A minibinder on the surface of a Coemansia But2 domain

The surface this binder covered was a patch of strands and loops, where a leucine and several aromatic rings lay alongside two arginines and some exposed backbone. It belonged to our target, the Ubiquitin 3 binding protein But2 C-terminal domain-containing protein from Coemansia.

Here was the target sequence: MKLSFAISAFAAAAAAAKNYMMPISKDAGLVYTNMMCGTTPCGDTNLSNQSTYTAFLGNRDFRRILMSYSLPSDITDASTIQSCTLMLPQPVSTSGTGSFYSLSVSPLVGDYDANTVTPRTAPPAGASIAQFSSTDNLMPPSIDVTAACKDAVGGNVGLMLDSYAGPVTFPTKLGGSTAQLMITTM

And here was the starting design, an 88-residue minibinder: ESVQVNLKRMLSEEQLKEIYALVEEFAKTGSEEAKNKILDAIRKNAVERGVTDEEEIEDLVDQIEIILDEGKAKNLLLILAQLIKEKQ

Modelled complex:
Amino acid sequence: MKLSFAISAFAAAAAAAKNYMMPISKDAGLVYTNMMCGTTPCGDTNLSNQSTYTAFLGNRDFRRILMSYSLPSDITDASTIQSCTLMLPQPVSTSGTGSFYSLSVSPLVGDYDANTVTPRTAPPAGASIAQFSSTDNLMPPSIDVTAACKDAVGGNVGLMLDSYAGPVTFPTKLGGSTAQLMITTM
Amino acid sequence: ESVQVNLKRMLSEEQLKEIYALVEEFAKTGSEEAKNKILDAIRKNAVERGVTDEEEIEDLVDQIEIILDEGKAKNLLLILAQLIKEKQ
Repeated sequence: MKLSFAISAFAAAAAAAKNYMMPISKDAGLVYTNMMCGTTPCGDTNLSNQSTYTAFLGNRDFRRILMSYSLPSDITDASTIQSCTLMLPQPVSTSGTGSFYSLSVSPLVGDYDANTVTPRTAPPAGASIAQFSSTDNLMPPSIDVTAACKDAVGGNVGLMLDSYAGPVTFPTKLGGSTAQLMITTM
Repeated sequence: ESVQVNLKRMLSEEQLKEIYALVEEFAKTGSEEAKNKILDAIRKNAVERGVTDEEEIEDLVDQIEIILDEGKAKNLLLILAQLIKEKQ
């Protein structure tokens, strides 16, 4: 029997998973209301620099949240990403008792500048990669967004957060959001 | 008003089940024709339930159209399933 077993033991010890906790790199609110946001139509208004954003689909009132994360530069190959989990903070507010909300998380198709983006210029959302519904106003769970991270290798993970039921309001980066993207590699 | 509140108020359990089936068909094809069947069914069913305010009906239709145009038929199915369950 040859010394091949010693080499195999070395190879087994080299496979350590890494965990990254990425803070929000940029975010923005979008209000697709046919109304004025101050002195400017909402469709032409940048809603950065707010302490909260709301996701909501109401009567002629569609509000969405853009959230983006930088991928660590040492992640260069999608195959090394084992999992990618969006961890949302406690919302500031939700629908009242007896209502529910239905969250959708979608990858962005394109990028944006958080300081200038408006509903008119915002990148479109791709197909939903995660959905969550709650009937008791419990905190949103961790959300699997692994596909978005794999597609974003070499750049940023851009996400659109929607609520297709009751409104959900989250703190922003400026408002002290603890929303994190947890990335685990092989 | 959220889409779930509008759906609950304007449509019966049987009508919600009809919309559910149409949304399932749309999810398979993605066709404009299948989308329009859903929107027309909502209009027809709301009128049958006695909703007289055309603006309220079109507000709901617009909400549904946004969901479908954004590729979120799955979220709509979840909402409908929850509403149907609540009525049982």

Nothing was measured in a lab; every structure and every effect came from computer prediction.

At the start, the binder's fourth helix lay across target Leu57 and Phe62, pairing its acidic side chains with target Arg60 and Arg64. Its fifth helix met target Phe100, Ser102 and Tyr164, and its amino terminus reached target Asn59 and Ala165.

The first variant combined I66V and N75Y, which sharply weakened predicted affinity. Binder Ile66 had rested against target Leu57 and Phe62, and binder Asn75 against target Tyr164. The variant could not be placed reliably, so there were no new contacts to read. Valine may have covered too little, or tyrosine may have needed too much room.

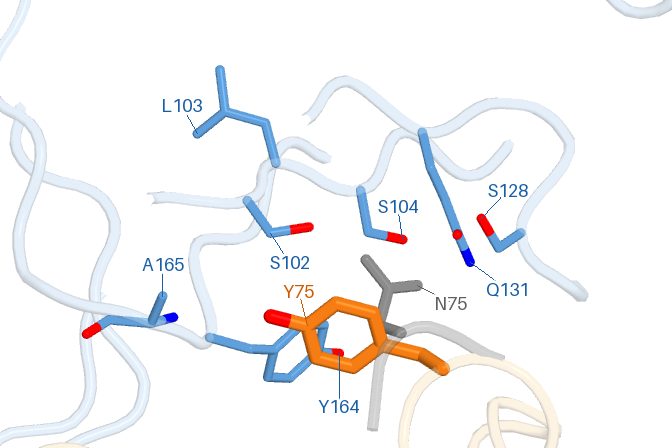
The N75Y swap beside target Ser102, Gln131 and Tyr164, with the old side chain gray, the new one orange and target residues blue. The close-ups each come from a single predicted structure, whose polar contacts are dashed; the text goes by what most predictions agree on, which may be fewer bonds.

After D59W and K72F, computed affinity stood far below that of the running best, still the starting design. Binder Asp59 had formed a salt bridge with target Arg60, while binder Lys72 had hydrogen-bonded to target Ser106 and the Gly126 backbone. No dependable binding arrangement emerged. Trading either polar side chain for a bulky ring could have been responsible.

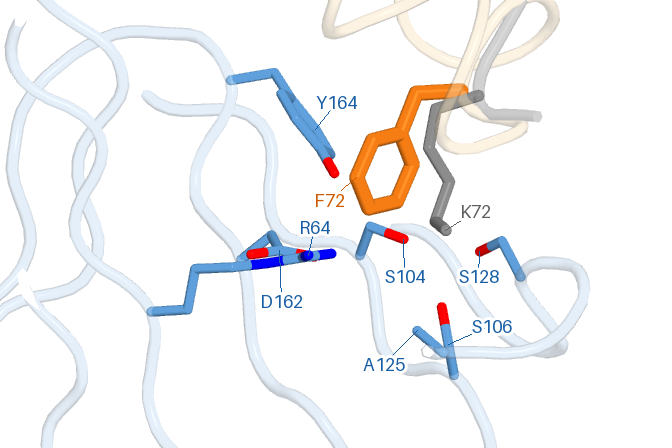
K72F, laid onto the earlier design's pose, near target Arg64, Ser106, Ser128 and Tyr164.

Carrying E65R and K72P, the modelled complex appeared more stable than the running best. Binder position 65 had no lasting contact with the target before or after. Binder Lys72, in a loop, had held its positive charge near target Arg64; proline gave up the lysine's hydrogen bonds and settled against target Ser128 and Gln131. Less repulsion or a stiffer loop may have helped, though neither swap was tested alone. Both were carried forward.

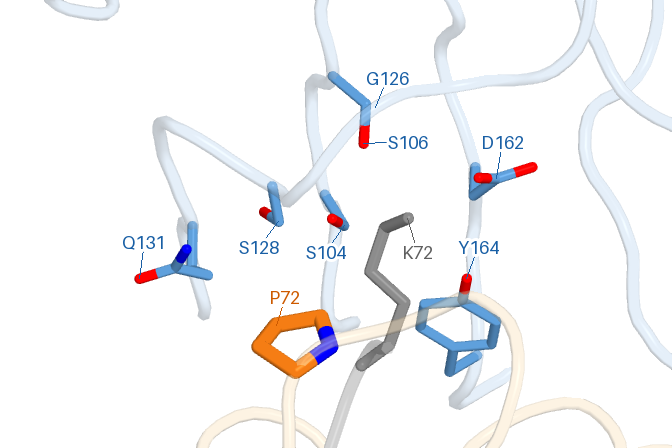
K72P with target Ser106, Gly126, Ser128 and Gln131.

Next came S2F, Q4N and T29S, and predicted affinity improved. Near the binder's amino terminus, Ser2 had only grazed the surface, whereas phenylalanine lay against target Phe56, Thr97, Gly166 and Pro167. Binder Asn4 kept the glutamine's contact with target Ala165, adding target Phe100 and a hydrogen bond to the Gly166 backbone. Binder position 29 made no consistent contact either way. Elsewhere, the backbones of binder Val3 and target Leu57 paired up. A better seated terminus was a plausible reason, and all three swaps entered the running best together.

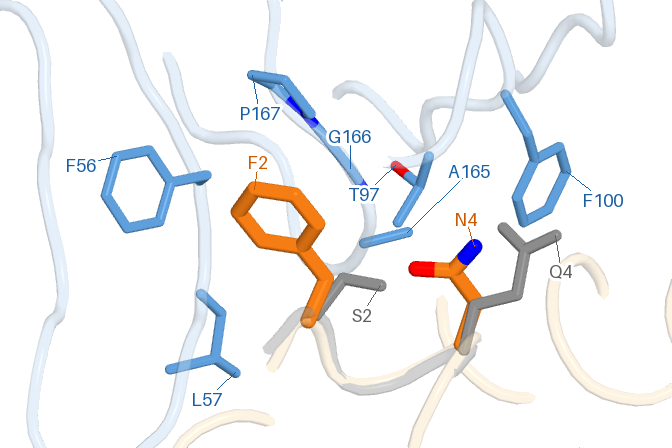
S2F and Q4N among target Phe56, Phe100, Ala165, Gly166 and Pro167.

Predicted binding by the variant with F2S and K74D trailed that of the running best. Serine again just brushed the target where the ring had packed. In the binder's fifth helix, Lys74 had leaned on target Gln131, which the shorter aspartate scarcely reached, and binder Asn75 lost hydrogen bonds to target Ser102. Either site could have contributed.

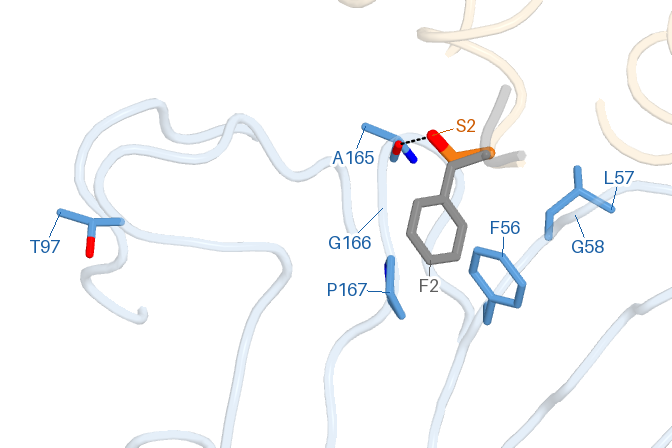
F2S facing target Phe56, Thr97, Gly166 and Pro167.

With Q63T, the design was expected to rank below the running best as a binder. From the fourth helix, binder Gln63 had touched target Leu57 and Gly58 and hydrogen-bonded to target Asn59 and the Gly58 backbone. Threonine kept only the Leu57 contact. Although polar, it was probably too short to reach the amide's partners.

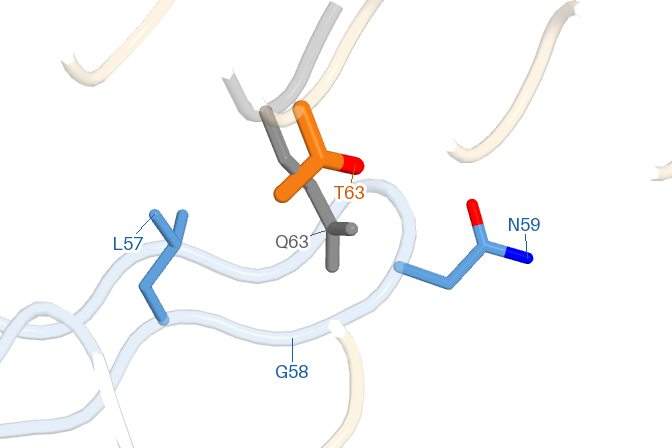
Q63T beside target Leu57, Gly58 and Asn59.

As for E70I, it greatly weakened computed affinity. Binder Glu70, further along that helix, had made a salt bridge with target Arg64. Isoleucine found target Phe62 instead, while the backbone bond between binder Val3 and target Leu57 disappeared. A new hydrophobic contact apparently could not repay the loss of the charge pair.

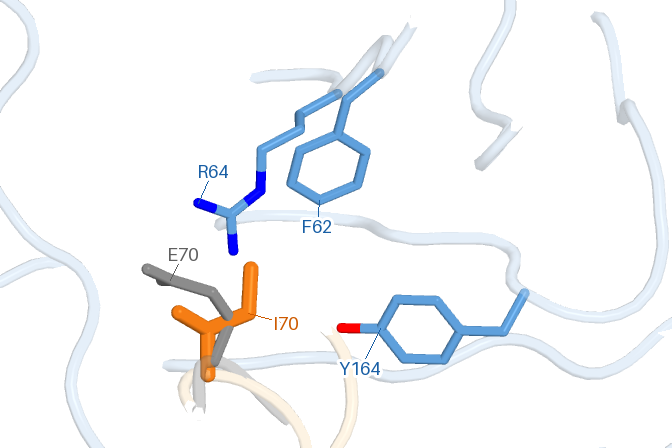
E70I with target Phe62, Arg64 and Tyr164.

Modelled affinity after Q63F and L78T fell far below that of the running best. Binder Gln63 had supplied those hydrogen bonds to target Gly58 and Asn59, and binder Leu78, in the fifth helix, had covered target Phe132 and Ser133. The variant's placement was uncertain. A phenyl ring cannot replace an amide's hydrogen bonds, and threonine offers less hydrophobic surface than leucine, so both swaps were suspects.

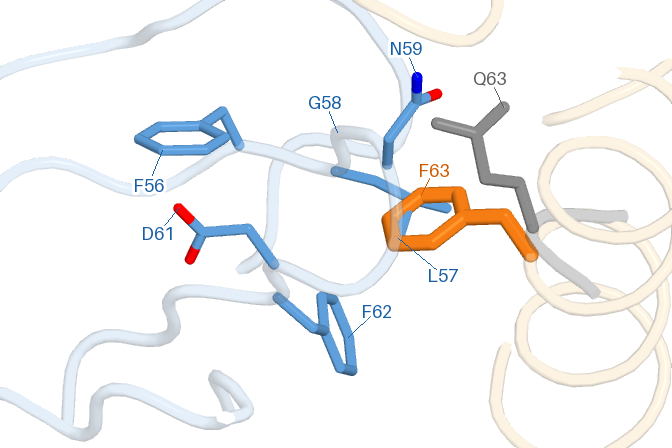
Q63F, superimposed on the earlier design's pose, near target Leu57, Gly58, Asn59 and Phe62.

Carrying E1N and F2S, the predicted complex looked about as stable as the running best, which stayed in place. Binder Asn1 kept the glutamate's backbone hydrogen bond to target Asn59. Binder Ser2 lost the ring's packing but now hydrogen-bonded to the backbone of target Ala165. So phenylalanine was dispensable in this pairing, which suggested that K74D might have mattered in the earlier one.

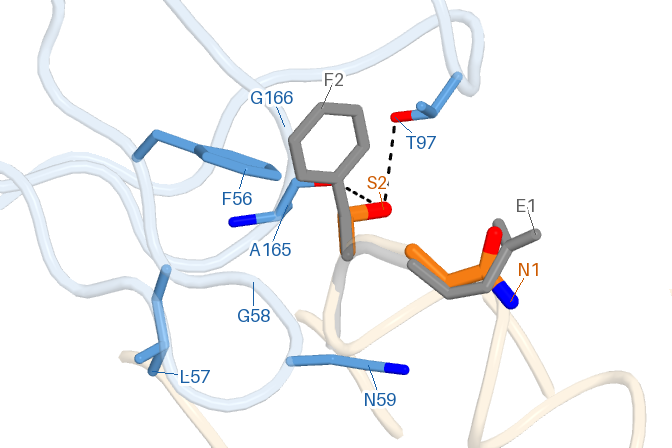
E1N and F2S near target Phe56, Asn59 and Ala165.

Then came F2Q and E55R, and expected affinity worsened greatly. Binder Gln2 touched target Ala165 and Gly166 but gave up the ring's other contacts. In the fourth helix, binder Glu55 had formed a salt bridge with target Arg60, and the swap put two positive charges side by side. Since the ring had already proved replaceable, repulsion seemed the likelier cause, though it was not isolated.

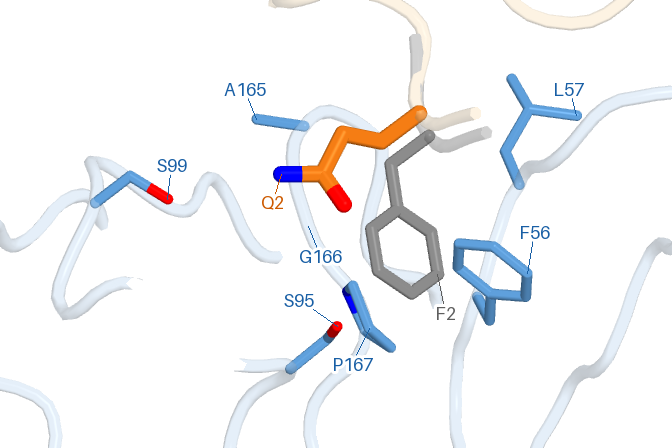
F2Q beside target Phe56, Ala165, Gly166 and Pro167.

Computed binding by the E1D variant lagged far behind that of the running best. Binder Glu1 had met target Asn59 backbone to backbone, a bond that aspartate should also have been able to make. Yet this variant yielded no trustworthy complex. The contacts did not explain so large an effect from so small a change.

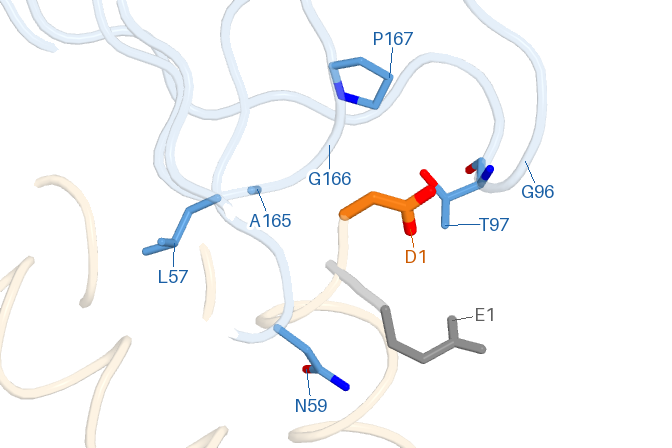
E1D, laid onto the earlier design's pose, near target Leu57, Asn59 and Ala165.

With N75Q, the prediction placed the binder below the running best. By now binder Asn75 hydrogen-bonded to target Ser102 and Leu103 and nestled against target Gln131 and Tyr164. Glutamine kept most of this, but lost the bond from its own backbone to Ser102. Binder Lys74, Leu78 and Ile79 also lost contact with target Gln131, Ser133 and Ala165, respectively. The extra length may have nudged the fifth helix away.

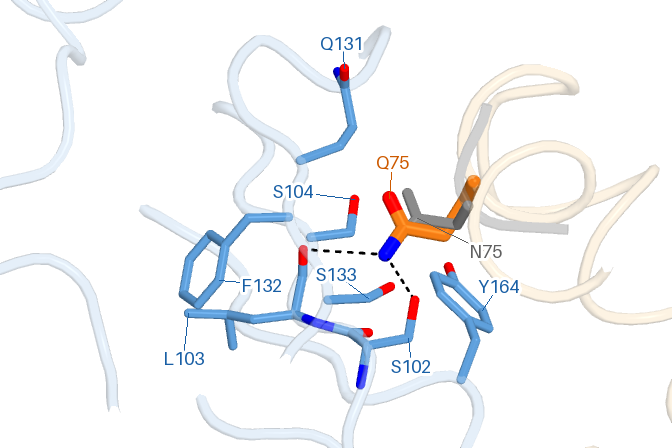
N75Q among target Ser102, Leu103, Gln131 and Tyr164.

The pairing of E1Y and N75Y severely weakened predicted affinity. Binder Glu1 had bonded to target Asn59, and binder Asn75 to target Ser102 and Leu103; with tyrosines there, the binder's position was too uncertain to assign contacts. Crowding at position 75 would fit both tyrosine variants and the glutamine, but position 1 had also proved sensitive.

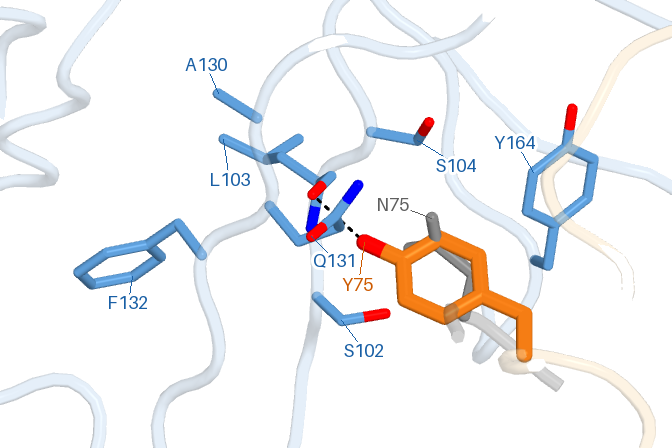
N75Y with target Ser102, Leu103, Gln131, Phe132 and Tyr164.

After I79V, modelled affinity stood above that of the running best. In the fifth helix, binder Ile79 had touched target Phe100, Ser102, Tyr164 and Ala165, while valine touched only Phe100. The smaller side chain might have let the helix sit more comfortably, but the contacts alone did not account for the gain. This swap was carried forward.

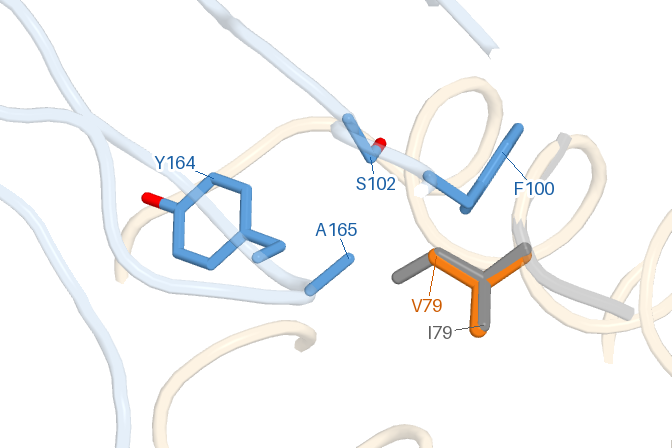
I79V facing target Phe100, Ser102, Tyr164 and Ala165.

Carrying N4E, the computed complex appeared far less stable than the running best. Binder Asn4, in the first helix, had sat against target Ala165, and with glutamate there no reliable fit was found. Pressing a charge against that largely nonpolar spot may have cost too much in lost hydration.

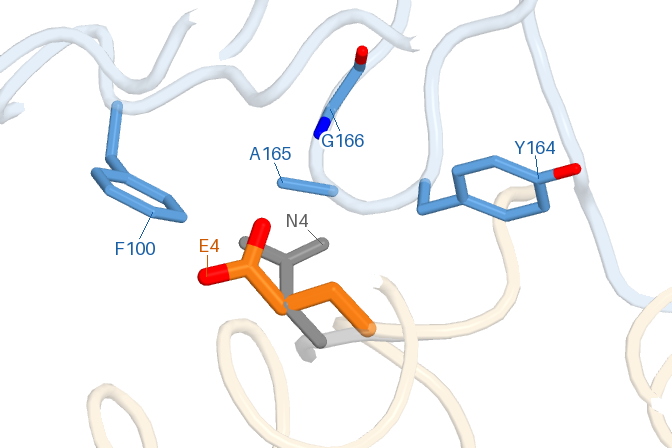
N4E near target Phe100, Tyr164, Ala165 and Gly166.

Another variant brought N4D, D59F and Q82M, and predicted affinity dropped steeply. Binder Asn4 had contacted target Ala165, binder Asp59 had paired with target Arg60, and binder Gln82 had rested on target Phe100. The new contacts could not be established. An acid at position 4 and a ring at position 59 both echoed earlier losses, while the methionine's effect remained unknown.

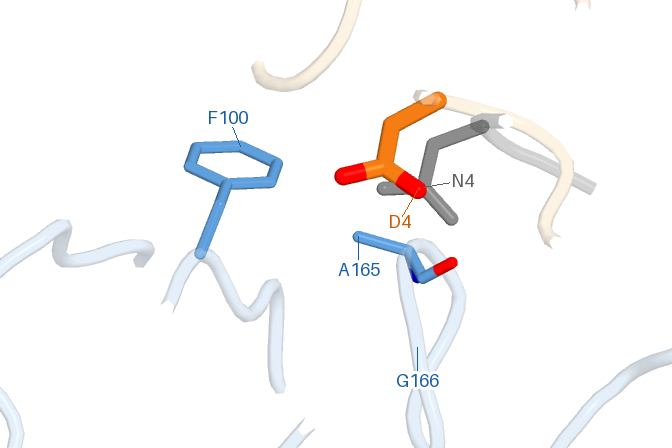
N4D beside target Phe100, Ala165 and Gly166.

The best design overall therefore carried S2F, Q4N, T29S, E65R, K72P and I79V. It was predicted to bind far better than the start, through a confidently modelled interface.

This was its sequence: EFVNVNLKRMLSEEQLKEIYALVEEFAKSGSEEAKNKILDAIRKNAVERGVTDEEEIEDLVDQIRIILDEGPAKNLLLVLAQLIKEKQ

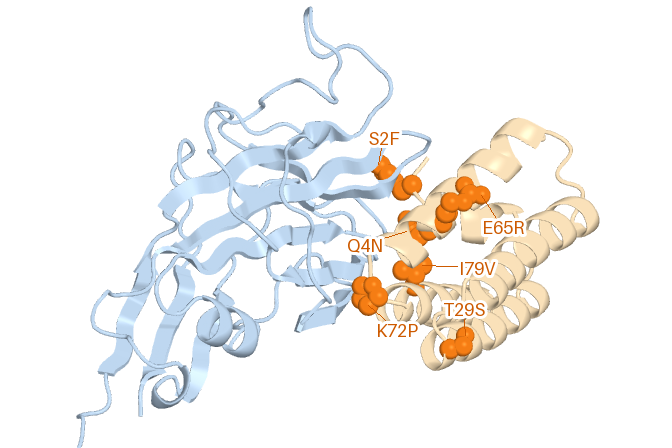
The whole final complex, with the target pale blue, the binder pale orange and the side chains that differ from the start as orange spheres.

So what did this target want? Along the binder's fourth helix, the predictions favored acids at positions 55 and 59 facing target Arg60 and, most clearly, at 70 facing target Arg64. They favored glutamine at binder position 63, long enough to hydrogen-bond to target Gly58 and Asn59, with isoleucines at 66 and 67 covering target Leu57 and its aromatic neighbors.

In the binder's fifth helix, they favored compact side chains, asparagine at 75 and valine at 79, with Leu78 retained against target Phe132. Proline at binder position 72 and phenylalanine at 2 belonged to the best design, though neither earned credit alone. The binder's amino terminus did best with backbone bonds to target Leu57 and Asn59 and a small neutral amide at position 4. The things to avoid in the binder, by these predictions, were a positive charge facing the target's arginines, rings in place of the polar residues at 59 and 63, extra bulk at 75, an acid at 4 and aspartate at 1.